Substitutions in a nanobody against a DUF1353 protein

A tryptophan near the target's N terminus lay among all three CDRs of the starting nanobody. The target was a DUF1353 domain-containing protein from a Lentisphaerota bacterium, and the site spanned strands, loops and helices. All structures and outcomes here are computed predictions, and none was tested experimentally.

Target sequence: MATWKYLLDGDLEHWIADEAAPRFSNPWLMIERDGDGTRIRVRAGYAWDGCTGAPDLPGTRQASCLHDAVYQFAEAIGAASGWSVRAVLRWGDQLFRERMQADGAARPVVWLYFLAVRLFGYAFHAAVRRLRAWRNR

Starting nanobody: QVQLQESGGGLVQAGGSLRLSCAASGITISGNLLAWYRQTPGKQRERIAIIANPDLPWYVDSVKGRFTISRDDAKNTMYLQMNSLIPEDTAVYYCNLILKIPGGLEHFWGRGTQVTVSS

Co-folded model of the target and the binder:
């Protein structure tokens, strides 16, 4: 049974006023310098499941897309940018928070969802990666 | 070993219809993204349709309303119904299974099937 909640109809873009970002580009995700900041783009057709383990509350859906894409490509981003995978995931968590704020999510939601990904995001990412490696042996 | 095999291509008159099939083996399609691409000589492959769930498709504007992507997970097969075909739809059509993994995507490709639309 297919389990995807969302699929982008058009490119999702976000700009942040911070040049400190892991630069990356593939057919699905772009993280590039734009002026004094960074532009992130996730291409139309990208699918994700919203906020895993939490409700999809107002102002969280598009932020969860950006977060999923950074996590999805975390190893490739690290290889291309020279950042550690852990640093990439941390940057993705901060991007998630910033987008929820920009989209007007309630402050308790932003705080709770950000803490959740900071506490559980790396462990979940590492576990799924190990499961994949085990199954491919 | 993962294999994708397209079928259903051929020659068709403008205004006609074709139904492409893509049968997968060595991997279940359930839970994975599926896409159709097409390529004309001298150009890069173009993503024309994606399906995540049966009710969650995406289409490039040039085929929206004319093409329908679908999947039958019980048969491990994806389809592309192509209606109101025009000569500009002439291309090699490739099925693509996209497996999301931590840190990347794995793409599996079929060998392609030729669709030729005559005026």

Numbering is sequential along each chain, without an antibody scheme. Initially, the binder's CDR2 covered target W4, Y6 and L7, while CDR3 ran past target W28, D68 and Q72 toward R132. Each variant was made from the current lead, at first the starting design, and substituted positions always refer to the binder.

1. It would seem that I to V at position 50, L to F at 99 and G to L at 103 left predicted affinity lower. No reliable pose emerged. Binder I50 had rested on target W28 and G45, and the backbone of G103 had hydrogen-bonded to target Q72 and E75, while L99 had no consistent partner. Either contact might have suffered, and the starting design stayed.

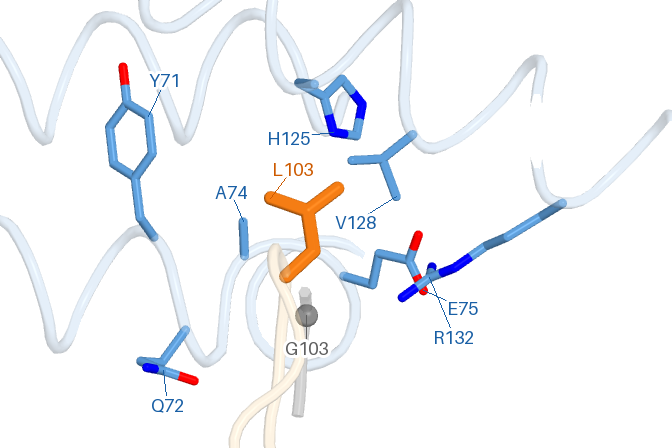
G to L at 103 near target Q72, E75 and R132, with the old side chain gray, the new one orange and target residues blue. Only one of the repeated predictions is pictured each time, with dashes for its possible hydrogen bonds; a bond that most other predictions lack is treated as absent in the text.

2. With L to N at position 56, I to G at 101, P to I at 102 and L to M at 105, predicted affinity came out behind the current lead, and the pose was uncertain. Binder L56 had lain against target W4, Y6 and L7, a greasy patch that a polar asparagine probably suited poorly. The CDR3 substitutions also altered residues touching target R132 and F73.

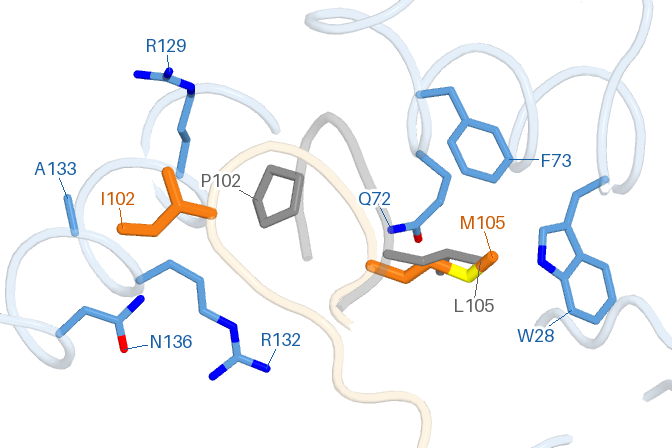
L to M at 105 and P to I at 102, overlaid on the earlier pose near target W28, F73 and R132.

3. All told, the variant with L to N at position 56, I to G at 101, P to I at 102 and G to D at 104 was predicted to bind more weakly. It too lacked a dependable pose. Aspartate may have constrained a glycine backbone that had bonded to target Q72, but the substitutions shared with variant 2 were equally plausible causes.

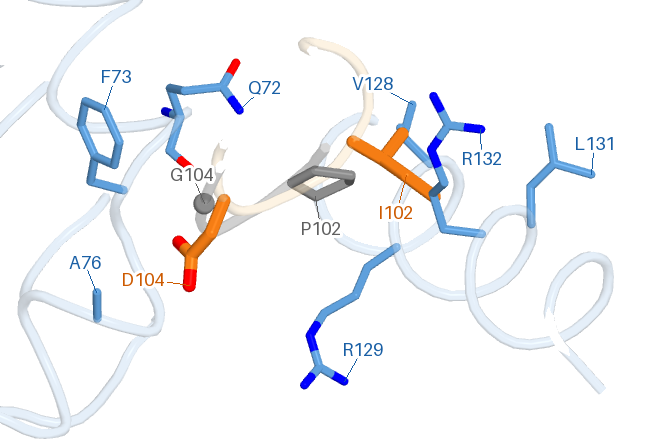
P to I at 102 and G to D at 104, overlaid on the earlier pose near target Q72, V128 and R132.

4. I to V at position 50, A to S at 52 and I to V at 101 appeared to lower predicted affinity. The original side chains had touched target W28, W4 and R132, respectively. Serine brought a hydroxyl to a nonpolar contact and both valines removed a carbon, but without a credible pose these effects could not be separated.

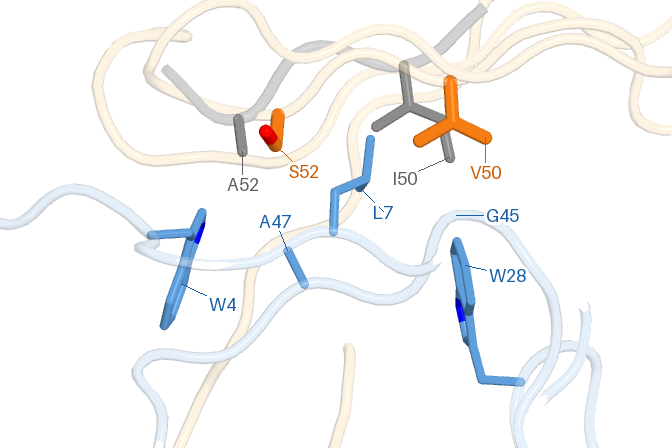
I to V at 50 and A to S at 52 near target W4, W28 and G45.

5. For G to P at position 31, N to V at 32 and K to Q at 100, computed affinity fell behind the current lead. The complex was unresolved. Binder G31 and N32 had made little contact, whereas K100 had lain along target W4 and Y46 and formed a salt bridge with D68. Neutral glutamine could not replace that charge, a likely cost.

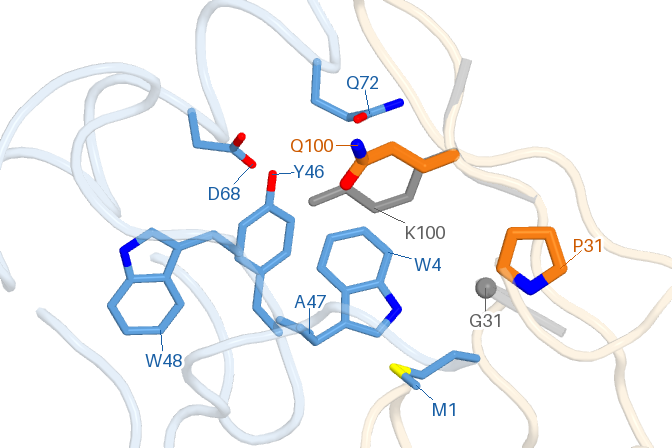
K to Q at 100 and G to P at 31, overlaid on the earlier pose near target W4, Y46 and D68.

6. Overall, the variant with I to V at position 50, P to T at 57, L to R at 99 and L to F at 105 was predicted to bind more strongly. Binder F105 kept the leucine's contacts with target W28, Q72 and F73 and also reached Y46, so a ring plausibly filled this aromatic corner better. V50 sat more loosely than isoleucine, while T57 and R99 only grazed the target. Credit could not be divided, and all four were carried forward.

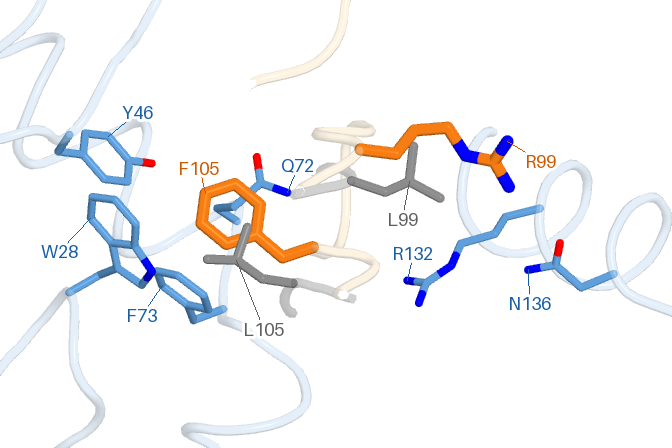
L to F at 105 and L to R at 99 near target W28, Y46, F73 and N136.

7. It would seem that L to S at position 33, V to Y at 50, F to Y at 105 and E to D at 106 left predicted affinity much lower. No convincing pose remained. Serine probably gave up binder L33's nonpolar contact with target W4 and A47, and tyrosine may have been too large at 50, beside target G45.

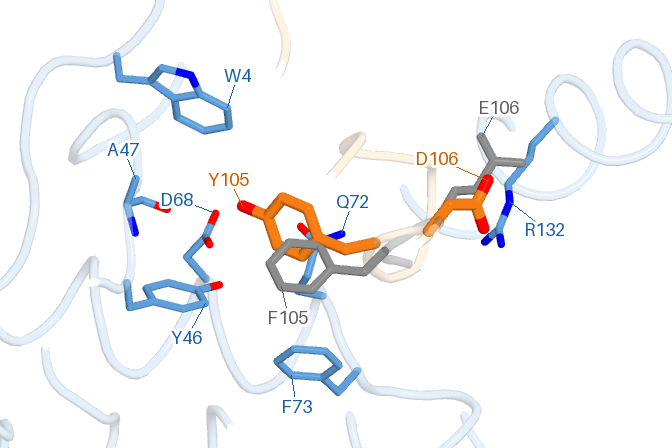
F to Y at 105 and E to D at 106, overlaid on the earlier pose near target Y46, Q72 and F73.

8. With T to S at position 57, G to E at 103 and G to P at 104, predicted affinity came out ahead, and this variant became the current lead. The contacts did not readily explain why. Binder K100 gained packing against target Y46, but all three new residues touched the target only lightly, and P104 lost the glycine's backbone bonds to target Q72.

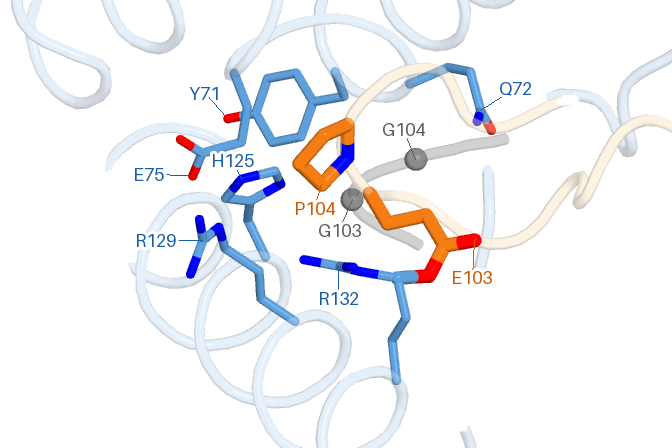
G to E at 103 and G to P at 104 near target Q72, E75 and R132.

9. Taken together, V to N at position 50, W to R at 58, F to I at 105 and E to T at 106 gave much weaker predicted binding, with no trustworthy pose. Binder W58 had spread across target L7, D9, A44 and G45. Arginine might have paired with that aspartate, but probably could not replace the broad indole surface. The ring at 105 was lost as well.

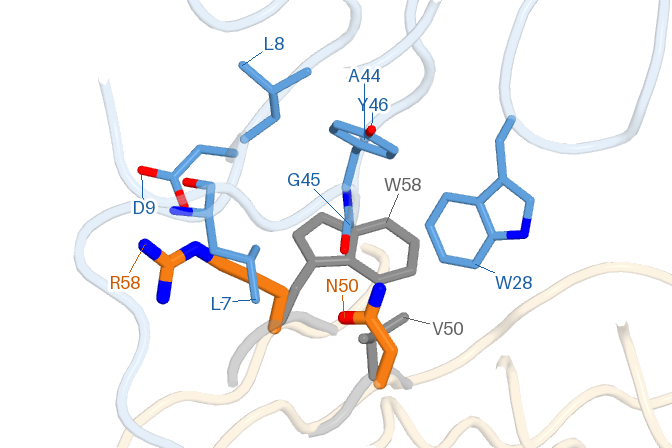
W to R at 58 and V to N at 50, overlaid on the earlier pose near target L7, D9 and G45.

10. L to F at position 56, K to R at 100 and F to Y at 105 appeared to leave predicted affinity far lower. The pose was undetermined. Arginine kept the charge that had paired with target D68, but its broad tip may have fitted poorly among target W4, Y46 and Q72. Phenylalanine could likewise have crowded the leucine's place by target Y6.

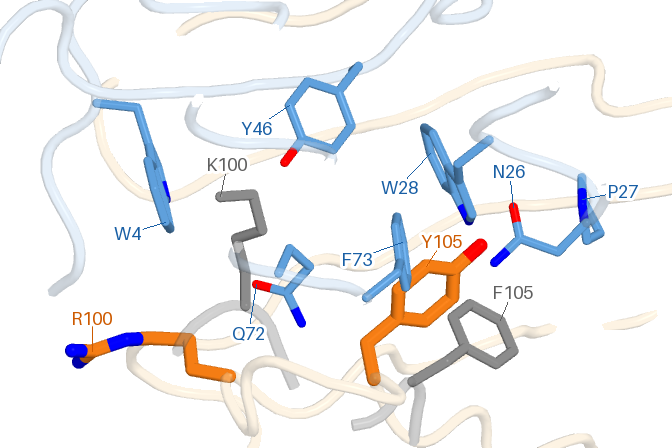
K to R at 100 and F to Y at 105, overlaid on the earlier pose near target W4, W28 and Y46.

11. For V to S at position 50, L to V at 56 and S to Y at 57, computed affinity fell well behind the current lead. There was no firm pose to inspect. Serine put a polar group against target G45, and valine may have been too short to span target W4, Y6 and L7. Binder S57 had merely brushed target L7.

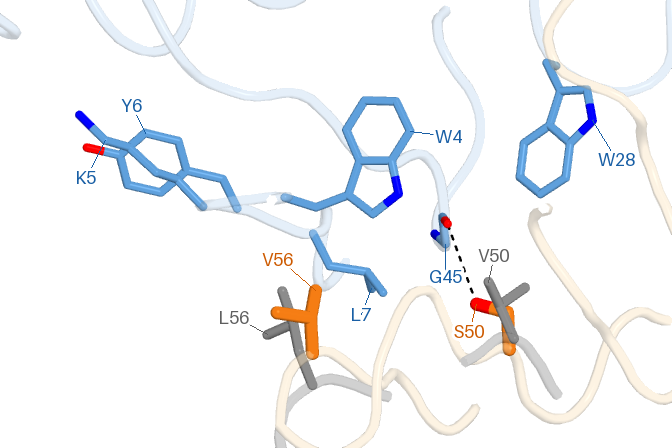
L to V at 56 and V to S at 50 near target W4, Y6, L7 and G45.

12. All told, the variant with N to Q at position 53, I to A at 101 and F to A at 105 was predicted to bind much more weakly. Binder Q53 still bonded to the backbone of target W4 but lost its packing on T3 and W4. A101 lost the backbone bond to target Q72, and A105 no longer reached target W28 or F73. Binder V50 and L56 also shed contacts, and the few gained elsewhere apparently did not compensate.

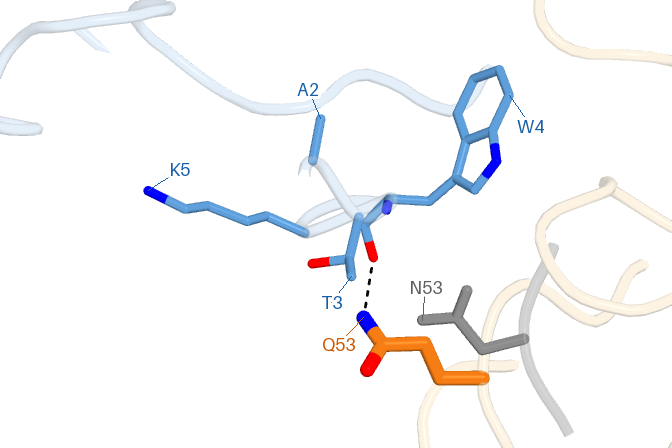
N to Q at 53 near target A2, T3, W4 and K5.

13. It would seem that P to W at position 102, P to S at 104 and E to L at 106 left predicted affinity about where it was. The pose shifted. Binder W102 left target V128 and skimmed target T52 and G53, S104 took over the V128 contact, and L106 found no steady partner. Gains and losses elsewhere may have cancelled, and the current lead was retained.

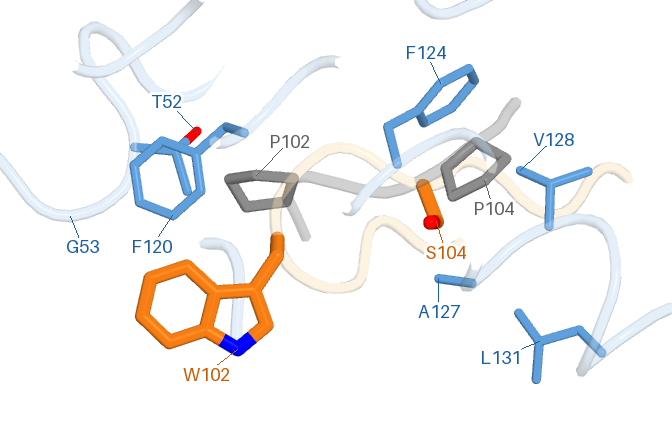
P to W at 102 and P to S at 104 near target T52, G53 and V128, with the old binder overlaid on the new pose.

14. With G to N at position 31, L to P at 33, S to R at 57 and K to N at 100, predicted affinity came out far behind. The binder could not be placed reliably. Short, neutral asparagine could not preserve the salt bridge to target D68, and proline may have distorted CDR1 where binder L33 had met target A47.

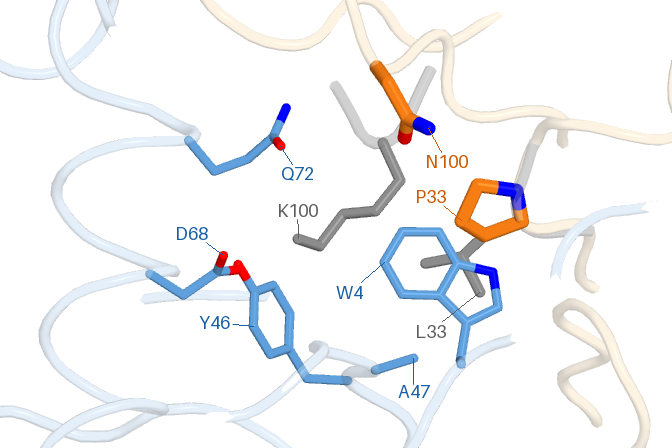
K to N at 100 and L to P at 33, overlaid on the earlier pose near target W4, A47 and D68.

15. Overall, the variant with G to A at position 31, E to D at 103 and F to Y at 105 was predicted to bind about as well as the current lead, and was not kept. Binder D103 gained hydrogen bonds to target Q72, E75, A76 and R132, perhaps offset by its charge lying near E75. A31 made no steady contact. Y105 fitted among target W28, Y46, Q72 and F73, suggesting that this tyrosine alone did not explain variants 7 and 10.

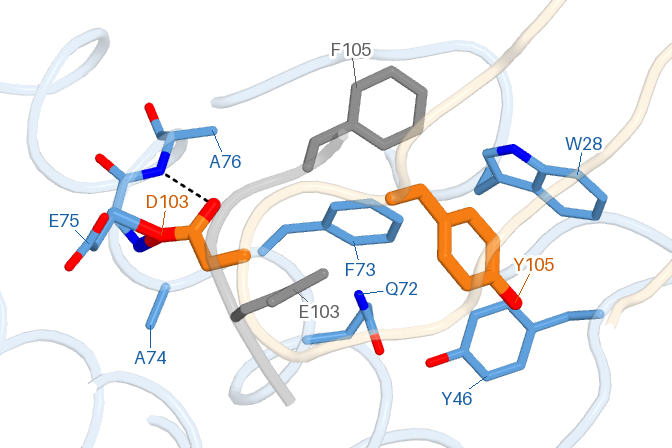
E to D at 103 and F to Y at 105 near target W28, F73 and E75.

16. I to G at position 101, E to G at 103 and P to Y at 104 appeared to raise predicted affinity, and this variant became the current lead. Binder G101 kept the backbone bond to target Q72, which needed no side chain, and the restored G103 bonded to target R132. Where proline had made only glancing contact, Y104 bonded to Q72 through its backbone and lay against R132. An aromatic face suits arginine, though the gain belonged to the substitutions jointly.

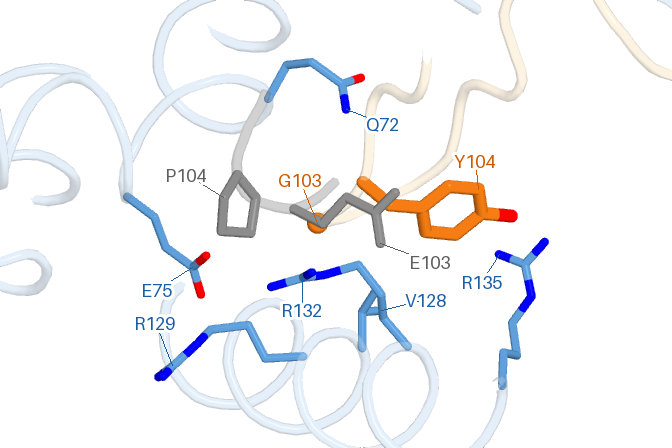
E to G at 103 and P to Y at 104 near target Q72, E75 and R132.

17. For N to Y at position 53, W to M at 58 and F to H at 105, computed affinity fell far behind, and no clear pose was obtained. Tyrosine probably could not reproduce binder N53's bond to the backbone of target W4. Methionine offered less surface to target L7 and A44, and histidine brought polarity between target W28 and F73.

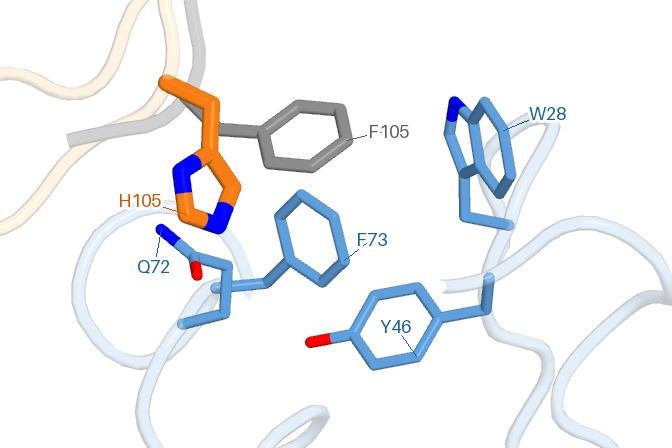
F to H at 105, overlaid on the earlier pose near target W28, Y46, Q72 and F73.

18. Taken together, V to I at position 50, N to S at 53, G to L at 101 and F to L at 105 gave weaker predicted binding. Binder S53 lost the asparagine's contacts with target T3 and W4, and L105 lost target W28, both plausible costs. I50 exchanged target L7 for W28, while L101 simply kept the backbone bond to target Q72. Binder L56 also slipped off target W4.

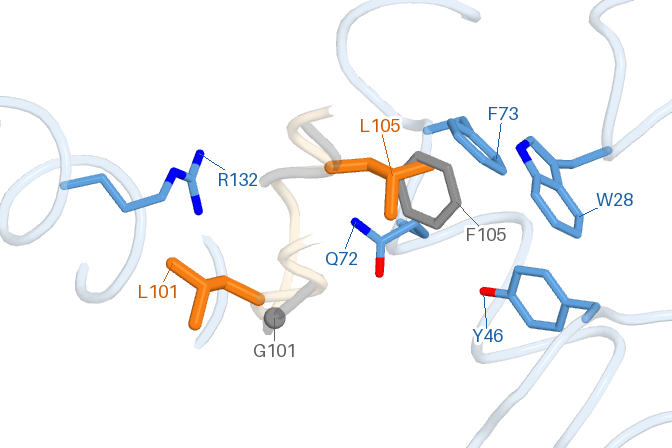
F to L at 105 and G to L at 101 near target W28, Q72, F73 and R132.

Variant 16 was the best design overall, with a confidently modelled interface and predicted binding far stronger than at the start. It carried V50, S57, R99, G101, Y104 and F105 in place of the original residues.

Final nanobody: QVQLQESGGGLVQAGGSLRLSCAASGITISGNLLAWYRQTPGKQRERIAVIANPDLSWYVDSVKGRFTISRDDAKNTMYLQMNSLIPEDTAVYYCNLIRKGPGYFEHFWGRGTQVTVSS

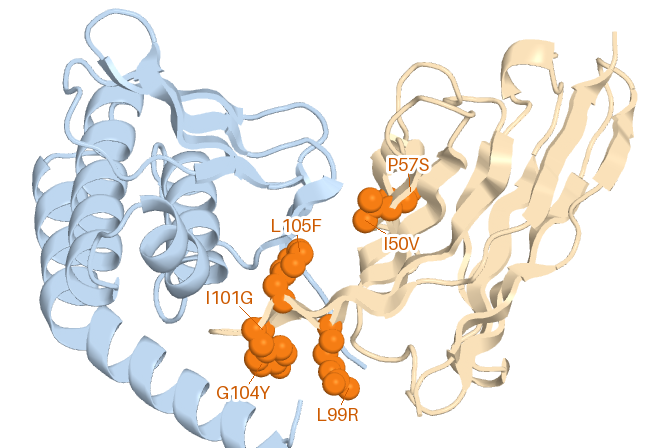
The whole final complex, with the target pale blue, the binder pale orange and side chains that differ from the start as orange spheres.

The predictions favored a binder that covered the target's aromatic patches and anchored itself with well-placed polar groups. Binder K100 paired with target D68, and N53 bonded to the backbone of target W4. Binder L33, A52 and L56 gave W4 a nonpolar surround, W58 covered target L7 and A44, and a small aliphatic residue suited position 50. Target W28 and F73 favored phenylalanine or tyrosine at binder position 105, alongside binder I98 and framework R47 on W28. The CDR3 tip tolerated more variety, doing best with glycines at 101 and 103, tyrosine at 104 against target R132, and backbone bonds to target Q72.

The predictions argued against replacing binder L33, N53, L56, W58 or K100, even conservatively, against polar or bulky residues at 50, and against shrinking the side chain at 105. Because substitutions always came in groups, these preferences remain inferences from recurring patterns.